# Designing a nanobody against a hydrogenase expression/formation protein

The target is a hydrogenase expression/formation protein from Alphaproteobacteria, or possibly one domain of it.

Target sequence: MQSDDPFLQALLAELRMLLAQLLESGESGQIDLLRLPMAPAQTEALRALLGQGEIVITLEAEGPSRIEETRLSGVWWVEHHDRAGHLVARLLEVAAVPEIVPAAAPDIGASLGVLSGEDAGKAET

Starting nanobody, numbered sequentially rather than by an antibody scheme: QVQLVESGGGLVQAGGSLRLSCAASGFSISNRFMYWYRQAPGKEREWVAAINPGGDYIEYADSVKGRFTISRDNAKNTVYLQMNSLKPEDTAVYYCYVTPRGGYWGQGTQVTVSA

This is the structural model for those sequences.
């Protein structure tokens, strides 16, 4: 995967390094595309280069979020919006699973409490 | 606390040279890509150069290729930009940038190239 744009080529080289780090140590990484002065055409070219894989994840929290698997396993295109609909984050996330997706251990513990009746006063559904 | 501080800017005649430094603190650059950008008055900030941790992969913008050299000294936690054959169109504030978590910009150093 290569680009004639030397800036995009540098970003692809950094992605390769982050993927190697993920494979070797399990360390995730990211590139924040909104912090970079990218022309819209550069953003579109990068997204087209990375392509789309099989997984799309949507979340509704403080606003809508969309996470798209690229055609590169371990590389995710992530966009977060606020409640007013403004784009507040655009990331290339390098991870086996995007950071926001796994259930946190405290939340799992709370679910166990609900099923066991240990928090009956807090389980209102 | 992550901080990047650029230095080495100044006033120079066309055809002259300057060497910029970017000193990092609060993190190590030894496992990071480092970038130089510049912003001329009234223009968008533009990318200039990138260097990988080992210093063996380097990219330049076409407008500076052959005239500018990016380098790094990981022991001093510092990135450099050697600028040769300077032109008036190289006049800009020069920034370094790193992409760890959310990215960080330096405050910039002014380079002014007189005709």

All structures and binding outcomes here are computed predictions, with no measured affinities behind them.

## CDR1 and CDR2

Q: The nanobody's Tyr35, in CDR1, hydrogen-bonds to Glu14 on a target helix. What does Y35H do?

A: Predicted affinity falls sharply, and the model finds no convincing way to dock the variant. Histidine can also donate a hydrogen bond, but may be too short to reach Glu14.

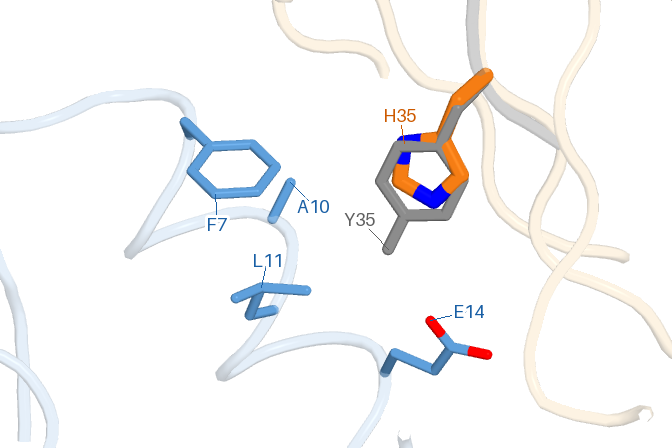
Y35H overlaid on the earlier pose near target Phe7, Ala10, Leu11 and Glu14, with the old side chain gray, the new one orange and target residues blue. Here and below, any dashes link polar atoms that lie close in one sampled model; the text follows the consensus of the predictions, so the two can differ.

Q: In CDR2, Asn52 has no lasting target contact, while Tyr57 hydrogen-bonds to the backbone of target Gln9 and rests on Ala13. How does N52D+Y57F fare?

A: It is a better predicted binder and becomes the current lead. Phe57 covers target Ala10 and Ala13, Asp52 makes no stable contact, and the nanobody's Glu59 leaves Ala10. A nonpolar ring suits two alanines, but this step cannot separate the substitutions.

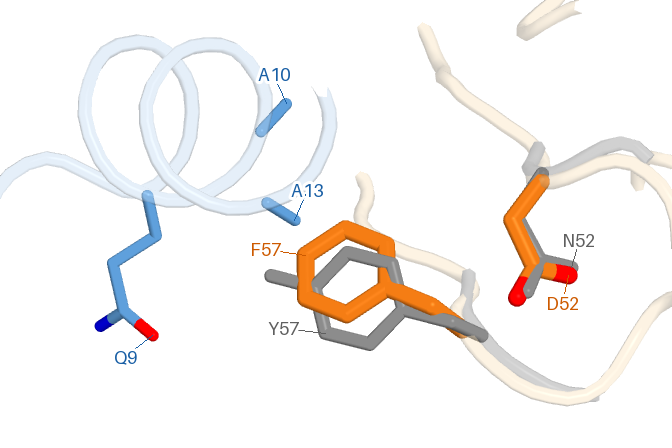
N52D+Y57F with target Gln9, Ala10 and Ala13.

## CDR3 and CDR1

Q: In the current lead's CDR3, Pro100 has no regular target partner, and the backbone of Gly103 hydrogen-bonds to target Arg35. What follows from P100R+G103S?

A: The pair is expected to hurt badly. Arg100 finds no partner, Ser103 only leans against Arg35, and the hydrogen bonds from Thr99 to target Glu14 and from Gly102 to Arg35 disappear. The loop may need glycine's flexibility, though either substitution could be responsible.

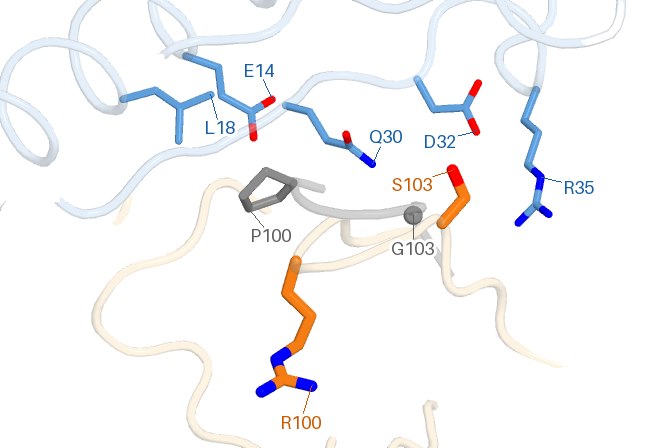
P100R+G103S with target Glu14, Gln30, Asp32 and Arg35.

Q: Phe33 in CDR1 lies against target Ala13, Glu14 and Met17. What if it changes along with Gly103, the backbone partner of Arg35, in F33Y+G103R?

A: By the model, this variant is far less likely to bind, and its placement is uncertain. The added hydroxyl might crowd the helix, or Arg103 might distort the loop and repel target Arg35.

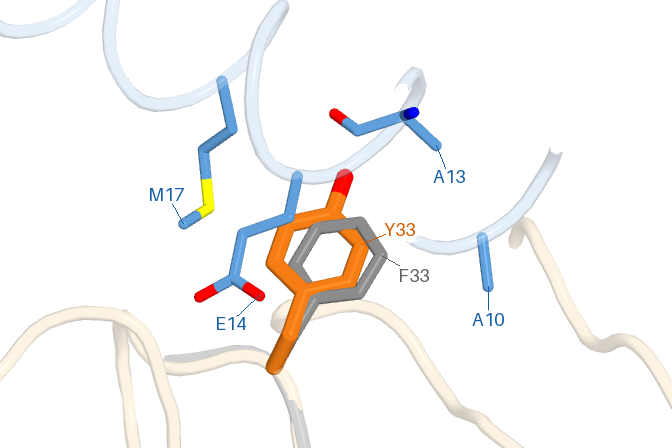
F33Y overlaid on the earlier pose near target Ala13, Glu14 and Met17.

Q: Tyr35 both hydrogen-bonds to target Glu14 and presses against it. How does a positive charge do here, with Y35R?

A: It underperforms severely in silico, and no reliable complex emerges. Although the charges are complementary, a flexible arginine probably cannot replace the ring's packing.

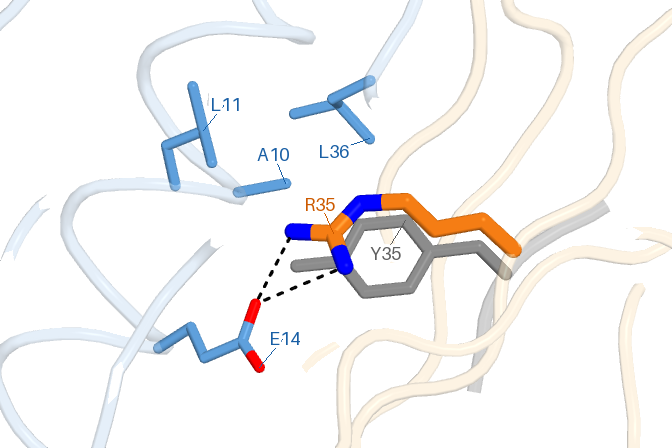
Y35R with target Ala10, Leu11, Glu14 and Leu36.

Q: Phe33 also touches target Glu14, along with Ala13 and Met17. What about arginine there, F33R?

A: This is a much poorer predicted binder, without a dependable docking position. Alanine and methionine offer a greasy surface, on which burying a charge is likely to be costly.

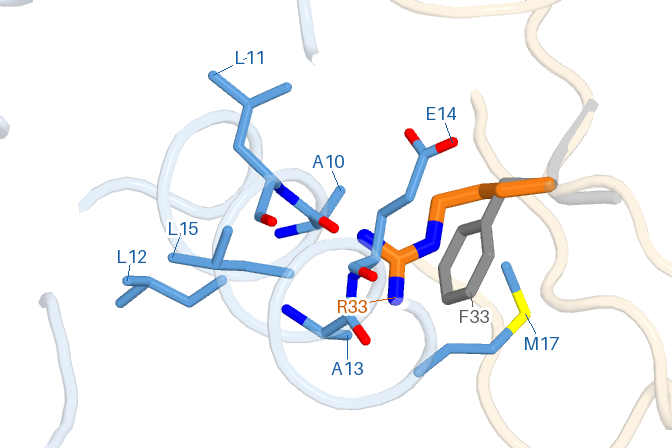
F33R overlaid on the earlier pose near target Ala13, Glu14 and Met17.

Q: Arg101 in CDR3 hydrogen-bonds to both the side chain and backbone of target Ser28. What comes of R101W?

A: Predicted affinity rises, and Trp101 joins the current lead. The bonds to Ser28 are gone and the tryptophan only grazes target Gln30, so the contacts do not explain the gain. Exposed hydrogen bonds may be worth little when water can replace them.

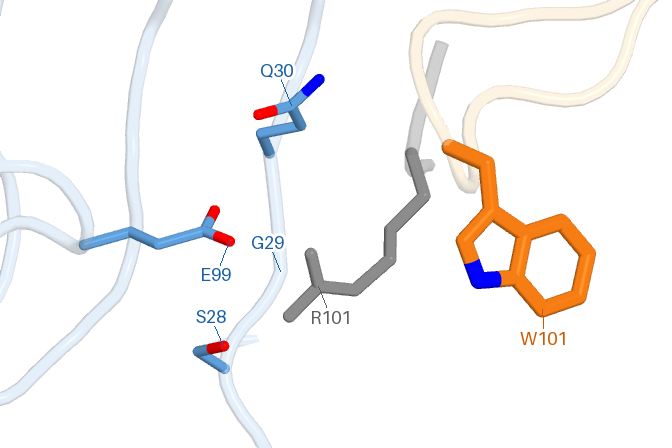
R101W with target Ser28, Gly29, Gln30 and Glu99.

## Around the target's Glu14

Q: Tyr35 engages target Glu14, and Phe57 covers Ala10 and Ala13. What happens with Y35G+F57H?

A: Predicted affinity drops steeply, and the model cannot settle on a pose. Glycine removes the side chain facing Glu14, while histidine puts a more polar ring by the alanines. Earlier steps make position 35 the likelier cause, without clearing His57.

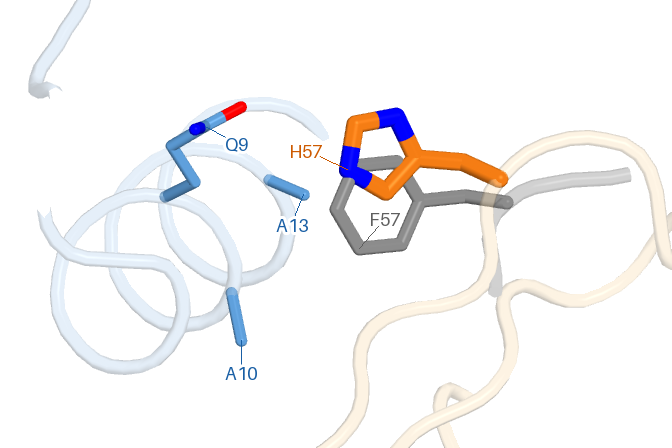
F57H with target Gln9, Ala10 and Ala13.

Q: Thr99 in CDR3 also touches and hydrogen-bonds to target Glu14. Does removing its methyl group, T99S, matter?

A: Predicted affinity is about level, so the current lead keeps threonine. Ser99 bonds instead to the backbone of target Gln30, which may compensate for leaving Glu14.

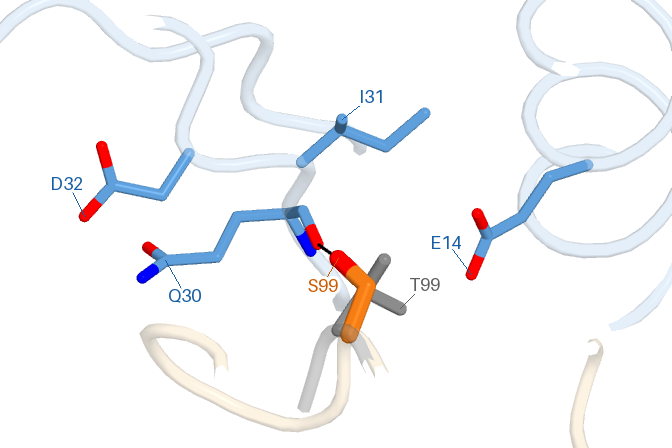
T99S with target Glu14, Gln30, Ile31 and Asp32.

Q: Tyr35 meets target Glu14, and Tyr97 in CDR3 sits against Leu36 in a target loop. How does Y35L+Y97W compare?

A: It is far less likely to bind, by the model, and yields no trustworthy complex. Leucine cannot hydrogen-bond to Glu14, which could be explanation enough, so the effect of Trp97 remains unknown.

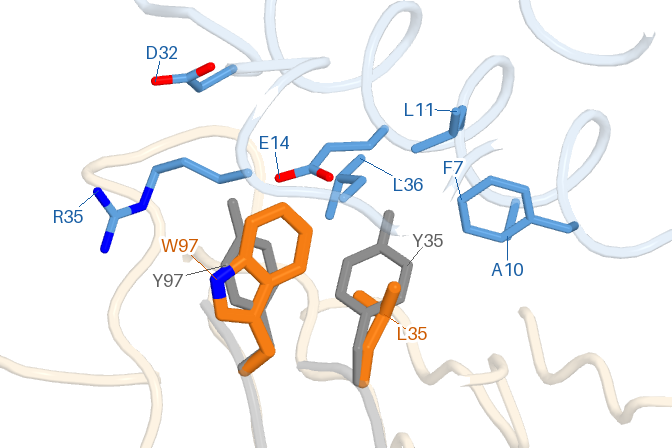
Y35L+Y97W overlaid on the earlier pose near target Leu11, Glu14, Arg35 and Leu36.

Q: With Trp101 in place, Tyr35 still touches and bonds to target Glu14. What does Y35R do in this background?

A: Again it is expected to hurt greatly. This time Arg35 of the nanobody forms a salt bridge with Glu14, while its Asn31 loses a backbone hydrogen bond to target Gln21. Charge pairing apparently cannot stand in for tyrosine's shape and hydroxyl.

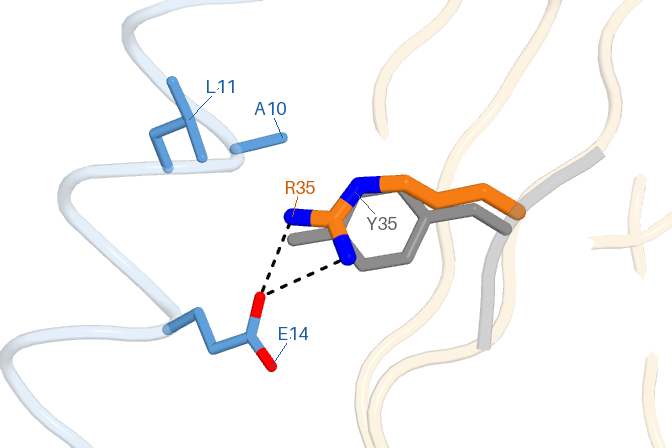
Y35R with target Ala10, Leu11 and Glu14.

## Along the target helix

Q: Phe57 rests on target Ala10 and Ala13. What does restoring its hydroxyl, F57Y, change?

A: The variant performs much like the current lead in silico, and Phe57 stays. Tyr57 touches Ala13 and regains the bond to the backbone of Gln9, while the nanobody's Glu59 contacts Gln9 and Ala10. Either ring seems adequate, hinting that Asp52 contributed to the earlier gain.

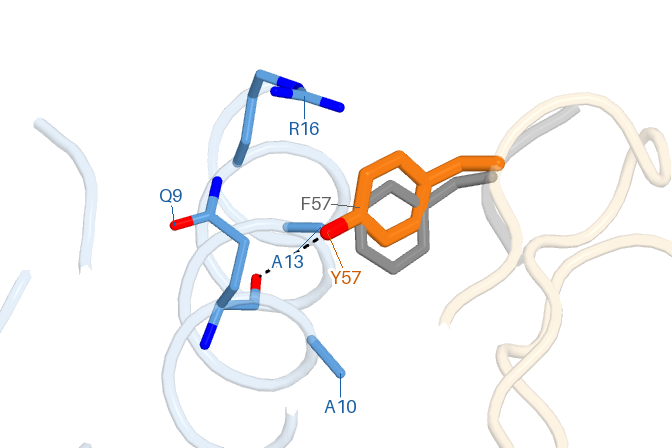
F57Y with target Gln9, Ala10, Ala13 and Arg16.

Q: Phe33 spans target Ala13, Glu14 and Met17. How does the slender lysine of F33K fare?

A: It is a far poorer predicted binder, with no credible pose. As with arginine, a charged chain probably fails to cover the patch as a flat, nonpolar ring does.

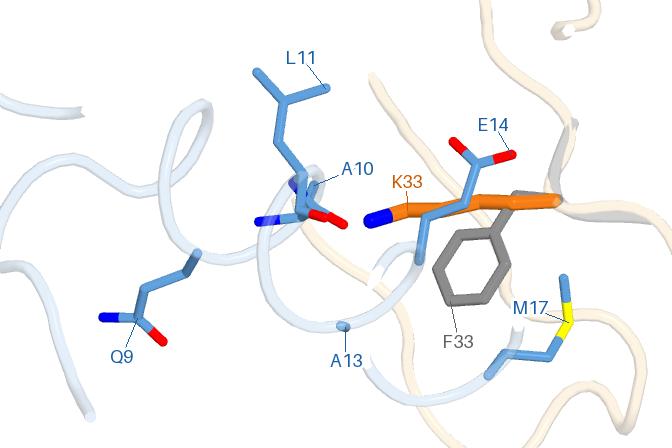
F33K overlaid on the earlier pose near target Ala13, Glu14 and Met17.

## The CDR loops at and beside the interface

Q: Pro100 in CDR3 makes no sustained contact with the target. What is the effect of P100Y?

A: It outperforms the current lead in silico and is carried forward. Tyr100 has no lasting contact either, and Gly102 loses its backbone bond to target Arg35, so the contacts leave the gain unexplained. A change in the loop's preferred shape is one possibility.

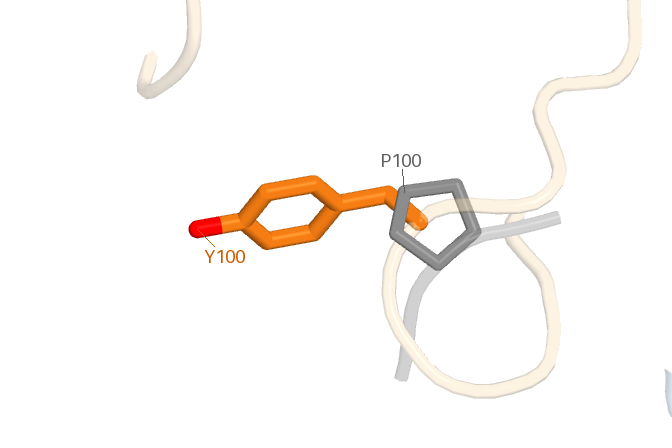
P100Y, with no target residue near enough to draw.

Q: Phe33 lies on target Ala13, Glu14 and Met17, and Tyr35 bonds to Glu14. What results from F33N+Y35W?

A: Predicted affinity falls a long way, and the docking is unresolved. Asparagine offers little nonpolar surface, and tryptophan is bulkier than tyrosine and lacks its hydroxyl. Either could account for the loss.

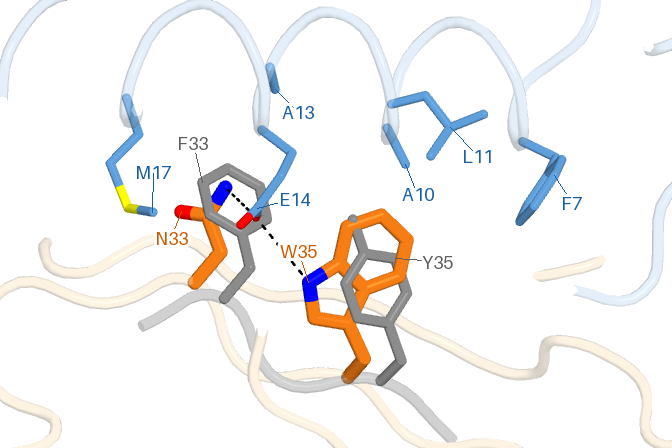
F33N+Y35W with target Leu11, Ala13, Glu14 and Met17.

Q: Next to Tyr100, Thr99 now touches target Ile31 as well as bonding to Glu14. What does T99S do here?

A: The model rates it about as likely to bind, and threonine remains. Ser99 only brushes Glu14, Gln30 and Ile31, while Gly102 recovers its backbone bond to target Arg35. Thr99's bond to Glu14 thus looks dispensable.

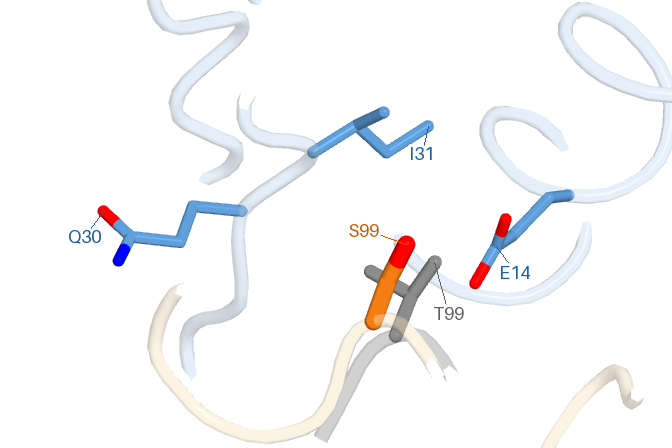
T99S with target Glu14, Gln30 and Ile31.

Q: Gly55 in CDR2 has no consistent target contact. What happens with G55S?

A: It is expected neither to help nor to hurt appreciably, and is not kept. Ser55 also stays clear of the target, and the loop seemingly has room for it.

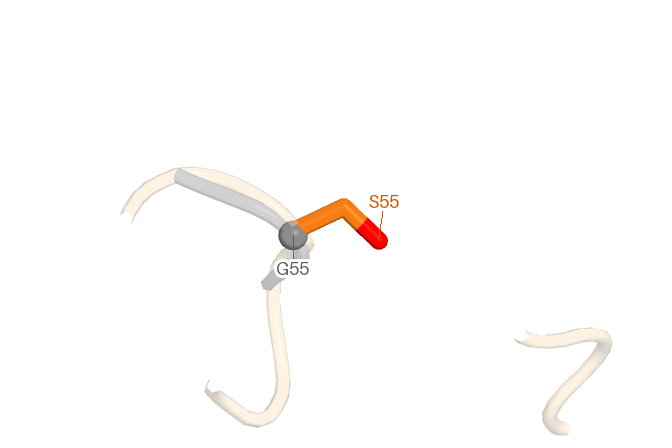
G55S, with no target residue near enough to draw.

## What this target wants

The best design carries N52D+Y57F+P100Y+R101W. It is a far better predicted binder than the starting nanobody, with a confidently modelled interface.

Its sequence: QVQLVESGGGLVQAGGSLRLSCAASGFSISNRFMYWYRQAPGKEREWVAAIDPGGDFIEYADSVKGRFTISRDNAKNTVYLQMNSLKPEDTAVYYCYVTYWGGYWGQGTQVTVSA

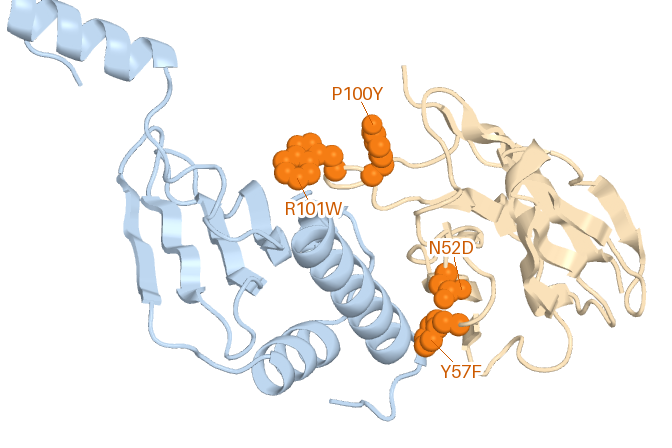
The final complex, with the target pale blue, the nanobody pale orange and the side chains that differ from the start as orange spheres.

Above all, the predictions favor two aromatic residues in CDR1: Phe33 on target Ala13, Glu14 and Met17, and Tyr35 hydrogen-bonded to Glu14. Along the same helix, position 57 takes phenylalanine or tyrosine, and position 99 takes threonine or serine beside Glu14.

The modelled interface also uses the nanobody's Asn31 at target Gln21, Pro53 on Met17 and Tyr97 on Leu36. In the framework, Trp47 meets target Pro6 and Phe7, Tyr37 meets Phe7 and Pro37, and Arg45 meets Pro37. None of these was varied alone.

In CDR3, the predictions favor Tyr100 and Trp101 despite their scant contact with the target. Gly103, whose backbone bonds to target Arg35, seems worth keeping, though it was only replaced in combinations. The clearest things to avoid are a positive charge at position 33 and replacing Tyr35, even with a residue that can form a salt bridge to Glu14.